A methionine sits on a helix of the target, an amidohydrolase, in the middle of the site considered here. Acidic residues lie on either side of it along that helix, with a group of arginines and a second, partly hydrophobic helix nearby.

The target sequence is: MAMDFTTLLSAPPSGRRTALIVDHQHYARAVVLQGRPVPWTDPVAFAQYTGQVQGLLRSDTTLLDLGAYYDDVLAREDALRTGLSARPRTGYALRTLLAHEPTAVAAAELAEVVARASAAPLVVQIPSPMLWLARTHELSGAGLLTDLTADHAETAAMYVADWLRRLAAPPVSMLLLDERDPRAGQLPQLDDSVHAPVVNMTDHYRWALGRRTGQGVKVAGSGLTGPRIPQEFWRGDGVALPSGDFLLADIPADAAPETVLAQLAKLN

The starting design is a 72-residue minibinder: MVTRKELLETIDEVFDGGFVSDEGLQRVIRAILNADDVDEKRAREILRAYFAGDREKALSLIKAFREVLRKE

Predicted starting complex, target first:
């Protein structure tokens, strides 16, 4: 049974008064993996890596970035990458990526092993559907999107919503839509209703739905916020911590480990 | 990719028994999501109903879509 995200905030696993969501990826790659590749294709190694990161950083959540997983898939699966370009139709590349059975099954396996490797509730991060559609469209070689419509964005949300069914078994607490991609500034401002397929699926599974920008996380339908801790904090500077229902730590790859540990000890 | 013929075959397999299971409906929805060269407006109506949780509306719209596919 997945822990409800609201319950997490009232009783963080670390015992902190304010829950801390850690995006470990840049820092842990440098410090735990020492620059070696993230072991996306080895679930046992991935579970061990997850446990090491959680032990080191004591995050109140376990973050699994399936956007990064799929970036790795496209870097090493030539046939799938080539298949993204089979049709230039808007949305085809994203559909092809998410409909690819072997890699979608493997993504769900990663979510299962991560959830078993850490007591901290699972947060799954993906690009927001419209940004994922734009990113995969460019990667397919079809060029920049110039005429993205509300229907295209809704269709992207439908592809993502169907794909989310593969994550029904792992105990997910929150789906986090990553909106930090600079393409956000180049795409039309669309009514939030285009995301309804994803919203409905997260409601069905009783997952929180978060939106992540450079400023932090906002949880849909709740007013809850988790501002990002300024990067200066991780360098030892005496910056004030923001106020929020939780905090987001995005620790720089080049932060000194002794400083990071000292600063983590200040968070309660 | 799902062709028109494959989509119709999937709908027939799932709907010909009278009872449509949740798994069967999911198969049809995935086939619709992955189909090319079908009426996009009708397909979108089905998908909206399904993802809104309106199972009976989704089933009704699929039955109508089935008849359109048979004529083409």
């Amino acid at each position: 049974m997945a822990m409800d995200f609201t319950t997490l905030l009232s009783a963080p696993p670390s015992g902190r008064r304010t829950a801390l969501i850690v995006d470990h990826q840049h820092y842990a790659r440098a410090v735990v993996l020492q620059g070696r590749p993230v072991p996306w294709t080895d679930p046992v190694a991935f579970a061990q890596y997850t446990g090491q990161v959680q032990g080191l950083l004591r995050s109140d959540t376990t973050l699994l970035d399936l956007g990064a997983y799929y970036d790795d898939v496209l870097a090493r699966e030539d046939a799938l990458r080539t298949g993204l370009s089979a049709r230039p139709r808007t949305g085809y590349a994203l559909r092809t990526l998410l409909a690819h059975e072997p890699t979608a099954v493997a993504a769900a396996e990663l979510a299962e092993v991560v959830a078993r490797a850490s007591a901290a509730p699972l947060v799954v991060q993906i690009p927001s559907p419209m940004l994922w559609l734009a990113r995969t469209h460019e990667l397919s070689g079809a060029g920049l999107l110039t005429d993205l419509t509300a229907d295209h964005a809704e269709t992207a949300a439908m592809y993502v919503a169907d794909w989310l069914r593969r994550l029904a078994a792992p105990p997910v607490s929150m789906l986090l839509l990553d909106e930090r991609d600079p393409r956000a500034g180049q795409l039309p401002q669309l009514d939030d209703s285009v995301h309804a397929p994803v919203v409905n699926m997260t409601d069905h599974y009783r997952w929180a739905l978060g939106r992540r920008t450079g400023q932090g996380v906002k949880v849909a339908g709740s007013g809850l916020t988790g501002p990002r801790i300024p990067q200066e904090f991780w360098r030892g500077d005496g910056v004030a911590l923001p106020s929020g229902d939780f905090l987001l730590a995005d620790i720089p790859a080049d932060a000194a480990p002794e400083t990071v540990l000292a600063q983590l000890a200040k968070l309660n | 990719m799902v062709t028109r013929k494959e989509l119709l075959e999937t709908i027939d397999e799932v709907f010909d028994g009278g009872f449509v299971s949740d798994e069967g409906l999911q198969r049809v929805i995935r086939a619709i999501l992955n189909a090319d060269d079908v009426d996009e407006k009708r397909a979108r109506e089905i998908l909206r109903a399904y993802f809104a949780g309106d199972r009976e509306k989704a089933l009704s719209l699929i039955k109508a879509f089935r008849e359109v596919l048979r004529k083409e």

All structures and binding outcomes described here come from computation, not from measurement.

The binder meets that methionine, M158, with its second and third helices. Every target residue discussed is numbered 87 or higher, so lower numbers always belong to the binder. Each trial mutates the baseline, meaning the best design so far, and is compared with it.

What does L47F do, putting an aromatic ring in the binder's third helix?

Result: The variant is a far poorer predicted binder. Phenylalanine rests against target M158, as leucine does, but its neighbours change. Binder L33 loses M158, while R44 gains contact with it and gives up a salt bridge to E154. The larger ring probably disturbs the fit around the methionine, and L47 stays.

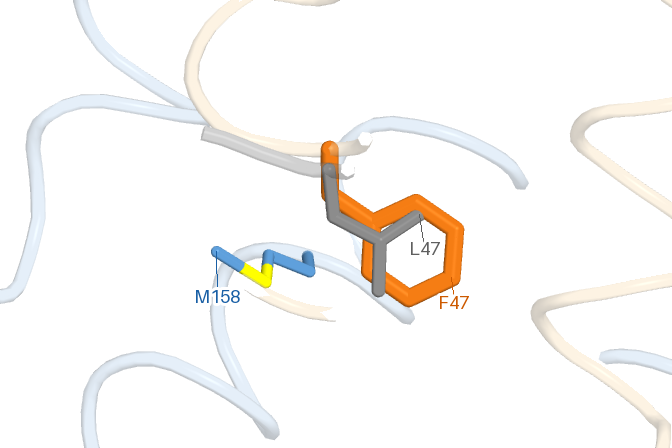
L47F beside target M158, with the old side chain in gray, the new one in orange and the target in blue. Throughout, dashed lines are the polar contacts of just the one model drawn; the discussion ignores those that don't recur across predictions.

How does A52T fare, further along the same helix?

Result: It gives a much poorer predicted binder and is dropped. Alanine and threonine both only graze target N200, and binder R48 stops packing against E154. These small differences hardly explain so large a loss, though threonine's branched side chain may suit the helix less well.

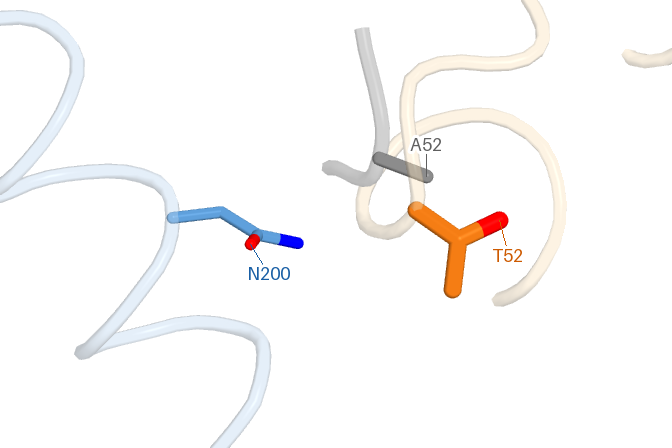
A52T shown with target N200.

What happens when R44A trims a long, charged side chain of the third helix to a methyl group?

Result: This is a far poorer predicted binder, so R44 remains. The arginine forms salt bridges with target D151 and E154, lies against D151, and hydrogen bonds to T155 and the D151 backbone. Alanine can supply none of those polar interactions, which may be why the variant cannot be placed reliably on the target.

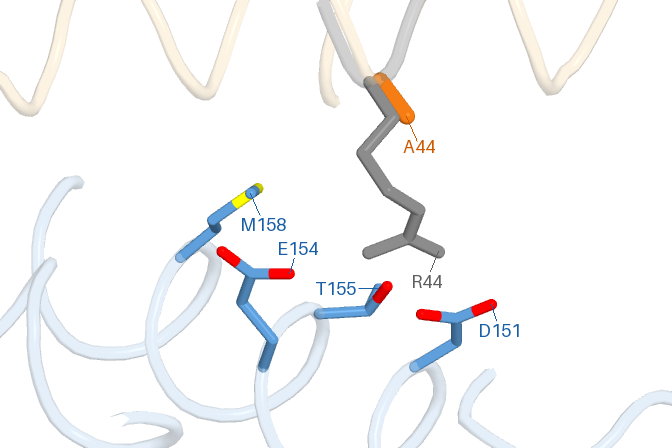
R44A with target D151, E154, T155 and M158.

And F51L, which exchanges one hydrophobic side chain for another in that helix?

Result: Leucine makes a much poorer predicted binder and is not kept. F51 lies across target M158, A161, D162, P197 and M201, while its backbone hydrogen bonds to N200. The variant has no dependable bound arrangement, suggesting that the broad ring spans these target helices in a way leucine cannot.

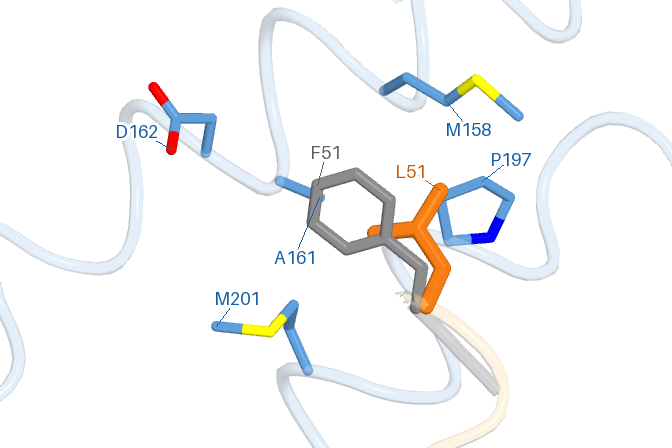
F51L, overlaid on the earlier design's pose, with target M158, A161, D162, P197 and M201.

What comes of R48V, one helical turn from R44?

Result: The design is a poorer predicted binder, and the baseline stands. R48 pairs with the negative charges of target D151 and E154 and leans on E154. Valine touches M158 instead, and binder F51 loses contact with D162. The new hydrophobic contact apparently does not repay the lost salt bridges.

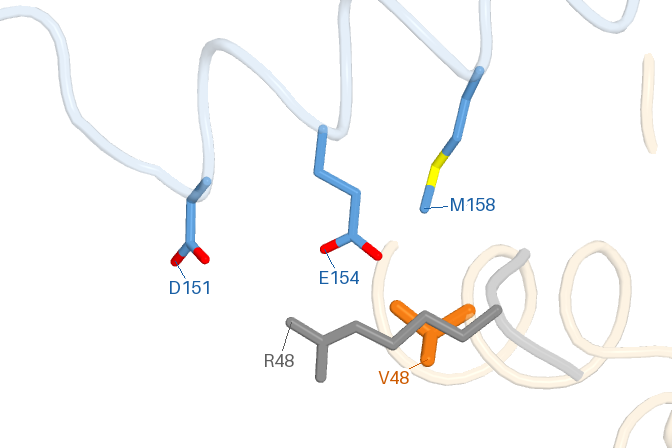
R48V near target D151, E154 and M158.

Moving to the binder's second helix, what is the effect of R30M?

Result: A far poorer predicted binder emerges, and it is set aside. R30 has mixed surroundings, forming a salt bridge with target D162 while sitting near the positive charge of R166. With methionine, the binder's placement becomes uncertain. Removing the repulsion seems to be of little use if D162 is left without a polar partner here.

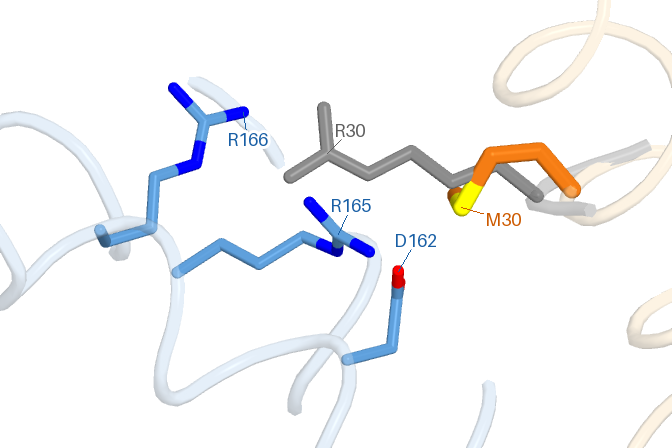
R30M with target D162, R165 and R166.

What about R30S, a small polar residue at the same position?

Result: This variant is a better predicted binder and becomes the baseline. Serine replaces the salt bridge to target D162 with a hydrogen bond, and the like charge near R166 is gone, although binder F51 no longer touches D162. Set beside methionine, serine suggests that the useful combination is a polar bond to D162 without a positive charge.

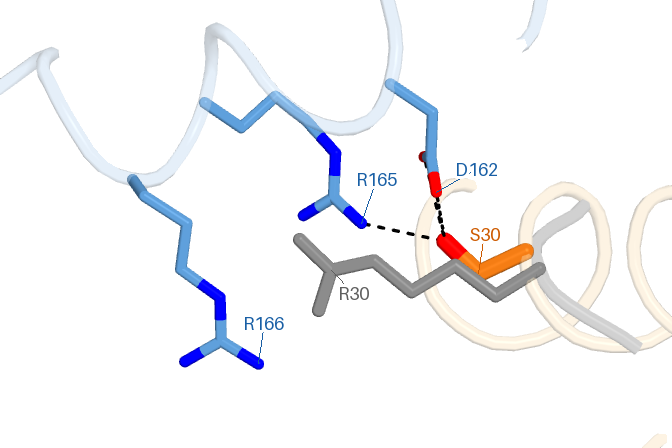
R30S with target D162, R165 and R166.

How does the new baseline respond to N34V, one turn further along?

Result: It becomes a much poorer predicted binder, so valine is rejected. In this baseline, N34 only brushes target R95, A99 and D162. V34 packs against R95 and makes a backbone hydrogen bond to it, and binder F51 regains D162. These gains do not explain the outcome; valine's low preference for helices is one possible cause.

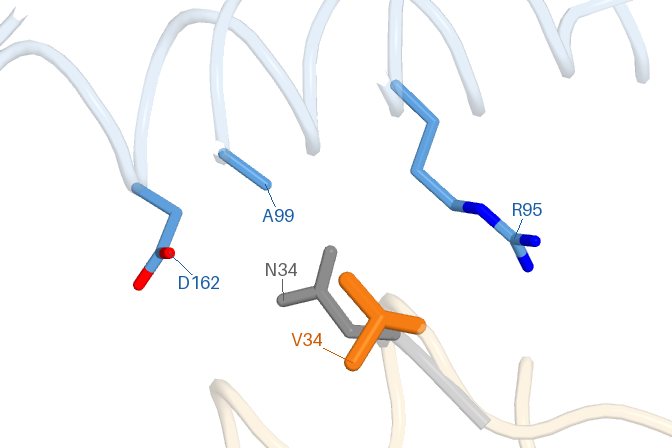
N34V among target R95, A99 and D162.

What does M1S change, in the loop at the start of the binder?

Result: The variant is about equally good as a predicted binder, and the baseline keeps M1. Methionine rests on target R87 in this baseline, whereas serine merely skims R95. The packing of this terminal residue appears to contribute little.

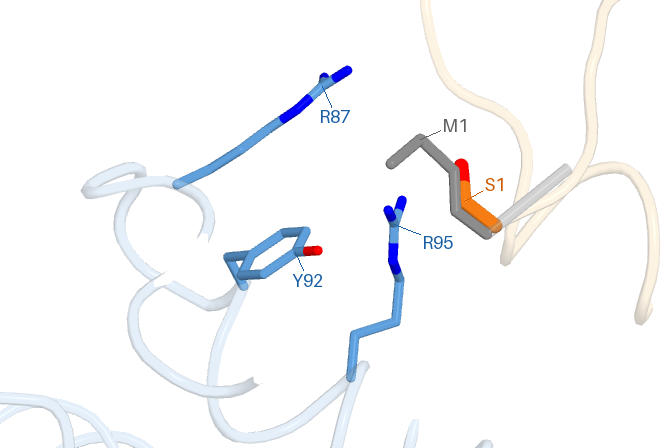
M1S with target R87, Y92 and R95.

What follows from D36E, which keeps the charge but lengthens a side chain in the loop between the second and third helices?

Result: Glutamate gives a poorer predicted binder and is not adopted. D36 nestles against target R87 and forms salt bridges with R87, R89 and R95, but E36 retains only the bridge to R87. The extra methylene probably carries the carboxylate away from the spot where these arginines converge.

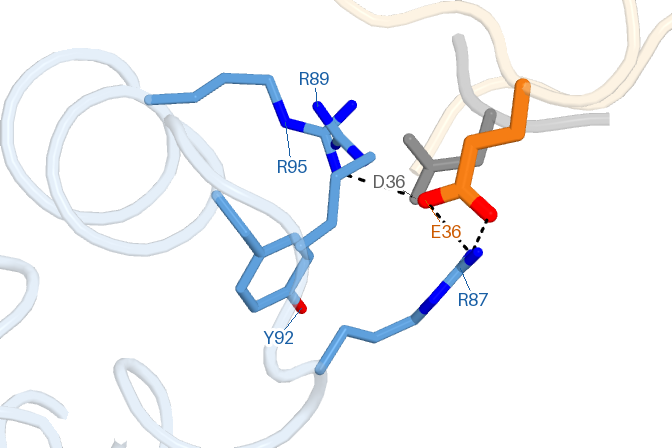
D36E with target R87, R89, Y92 and R95.

And D36T, which is close to aspartate in size but neutral?

Result: This is a far poorer predicted binder, and D36 stays. Threonine makes only glancing contact with target R87, and the salt bridges disappear. Together, the two mutations suggest that this position needs both a negative charge and a short reach.

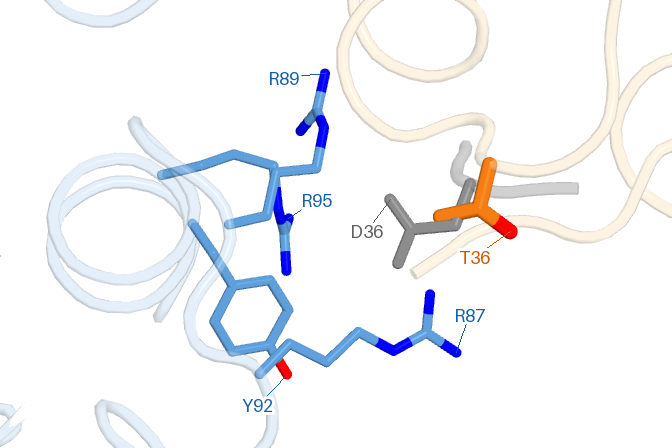
D36T with target R87, R89, Y92 and R95.

Back in the second helix, where does N34A lead?

Result: It leads to a poorer predicted binder, leaving the baseline unchanged. Asparagine's faint contacts give way to a backbone hydrogen bond with target R95, and binder F51 again picks up D162. The contacts do not account for the loss. Since alanine favors helices, helix preference cannot be the whole story at this position, and a polar side chain may matter.

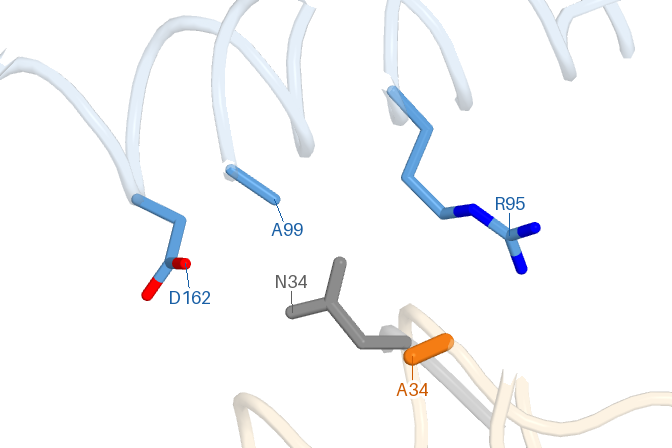
N34A among target R95, A99 and D162.

How does N34Q compare, with the same amide on a longer side chain?

Result: Glutamine makes a better predicted binder and joins R30S in the baseline. Where asparagine scarcely reaches target R95, Q34 lies against it and hydrogen bonds to it through the backbone, and the backbone of binder L33 now bonds to R95 too. Valine makes the same direct contacts, so those alone are not the explanation. Glutamine may succeed by combining reach, polarity and a shape that suits a helix.

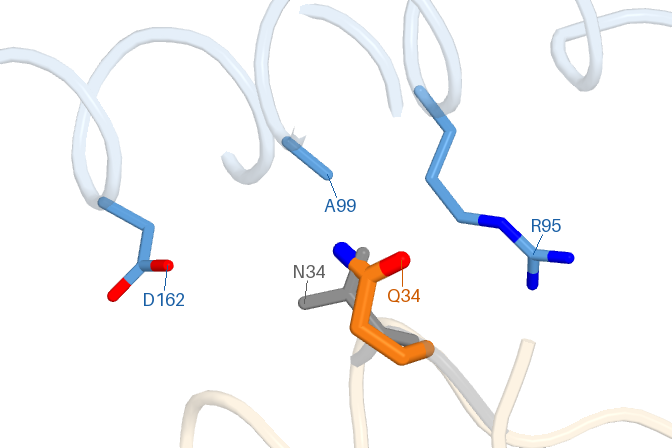
N34Q among target R95, A99 and D162.

What happens when G53F places a large ring in the loop after the third helix?

Result: The design is a better predicted binder, and G53F is carried forward. Glycine has no lasting contact with the target, while phenylalanine settles against N200, M201 and H204. The ring probably helps by extending the buried surface next to binder F51, which also touches M201.

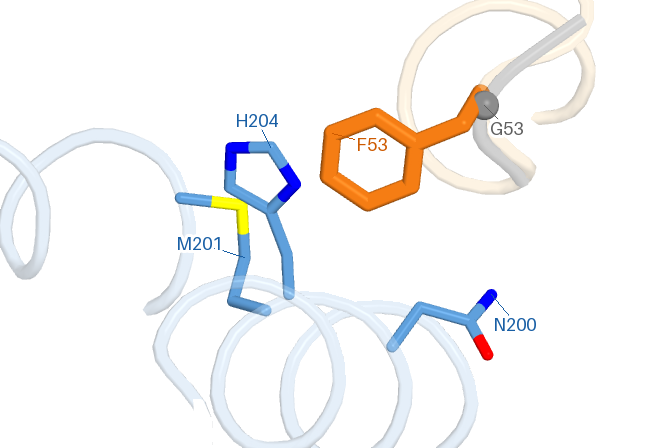
G53F with target N200, M201 and H204.

What of Y50G, which takes a ring out of the third helix?

Result: It is neither a clearly better nor a clearly poorer predicted binder, so Y50 is retained. The tyrosine hydrogen bonds to target R165 in the starting design but hardly reaches it in the current baseline. Glycine makes no persistent contact, and binder L33 loses its backbone bond to R95. Neither that bond nor the tyrosine seems essential here.

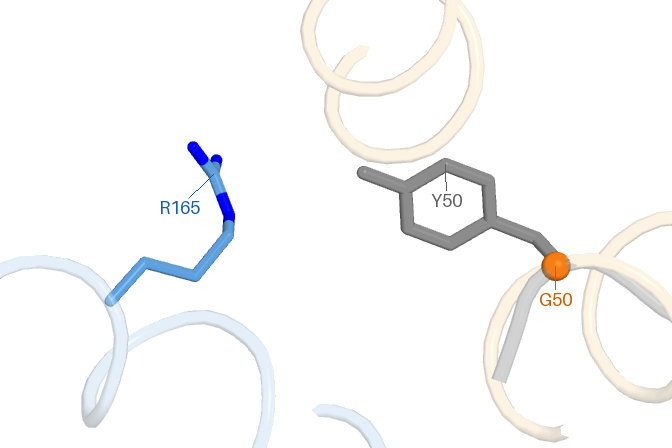
Y50G shown with target R165.

How does this baseline take R44G, which removes the side chain altogether?

Result: The variant is a poorer predicted binder, and R44 is kept. The salt bridges and hydrogen bonds to target D151, E154 and T155 vanish, leaving a faint touch on M158. As with alanine, the missing polar network is the likely cause. The drop is smaller than for R44A, but the baselines differ, so it does not show that glycine is preferable to alanine.

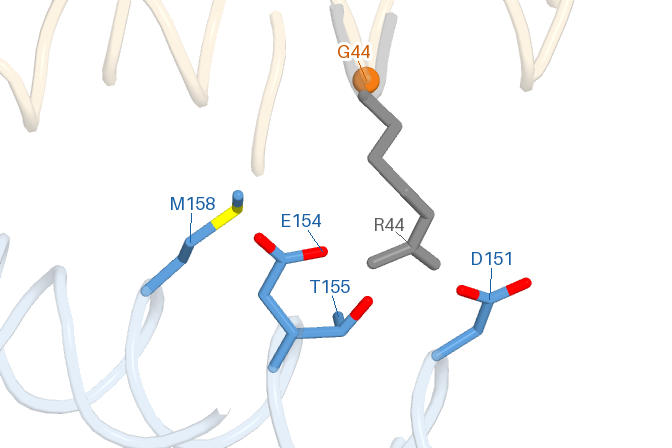
R44G with target D151, E154, T155 and M158.

The best design overall is R30S+N34Q+G53F, a far better predicted binder than the starting design, with a confidently modelled interface.

Its sequence is: MVTRKELLETIDEVFDGGFVSDEGLQRVISAILQADDVDEKRAREILRAYFAFDREKALSLIKAFREVLRKE

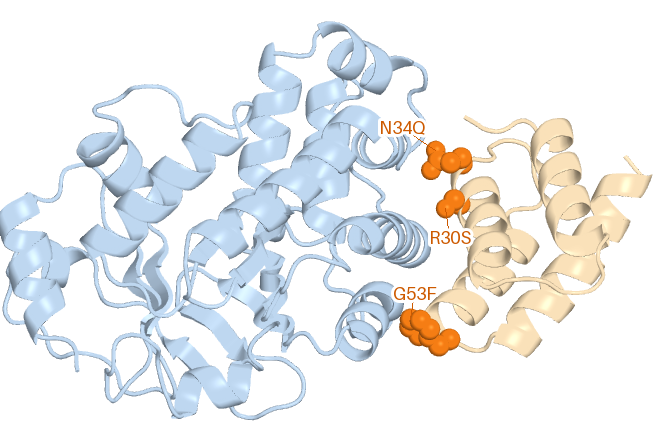
The whole final complex, with the target in pale blue, the binder in pale orange and the side chains of R30S+N34Q+G53F as orange spheres.

For this target, the predictions favor a hydrophobic centre flanked by matched charges. In the centre, binder leucines 33 and 47 cover target M158, F51 spans the surface from M158 to M201, and F53 extends the cover to H204. On one flank, arginines at binder positions 44 and 48 meet the acidic patch of D151 and E154. On the other, a short aspartate at 36 engages R87, R89 and R95. Neutral polar residues are favored in between: serine at 30 to bond with D162, and glutamine at 34 to lie against R95. Positions 1 and 50 each tolerate the smaller residue tried.

The predictions disfavor removing the charges at 36, 44 or 48, lengthening the acid at 36, enlarging L47 to phenylalanine or shrinking F51 to leucine. They also argue against methionine at 30, valine or alanine at 34, and threonine at 52, even where the modelled contacts look much the same or richer.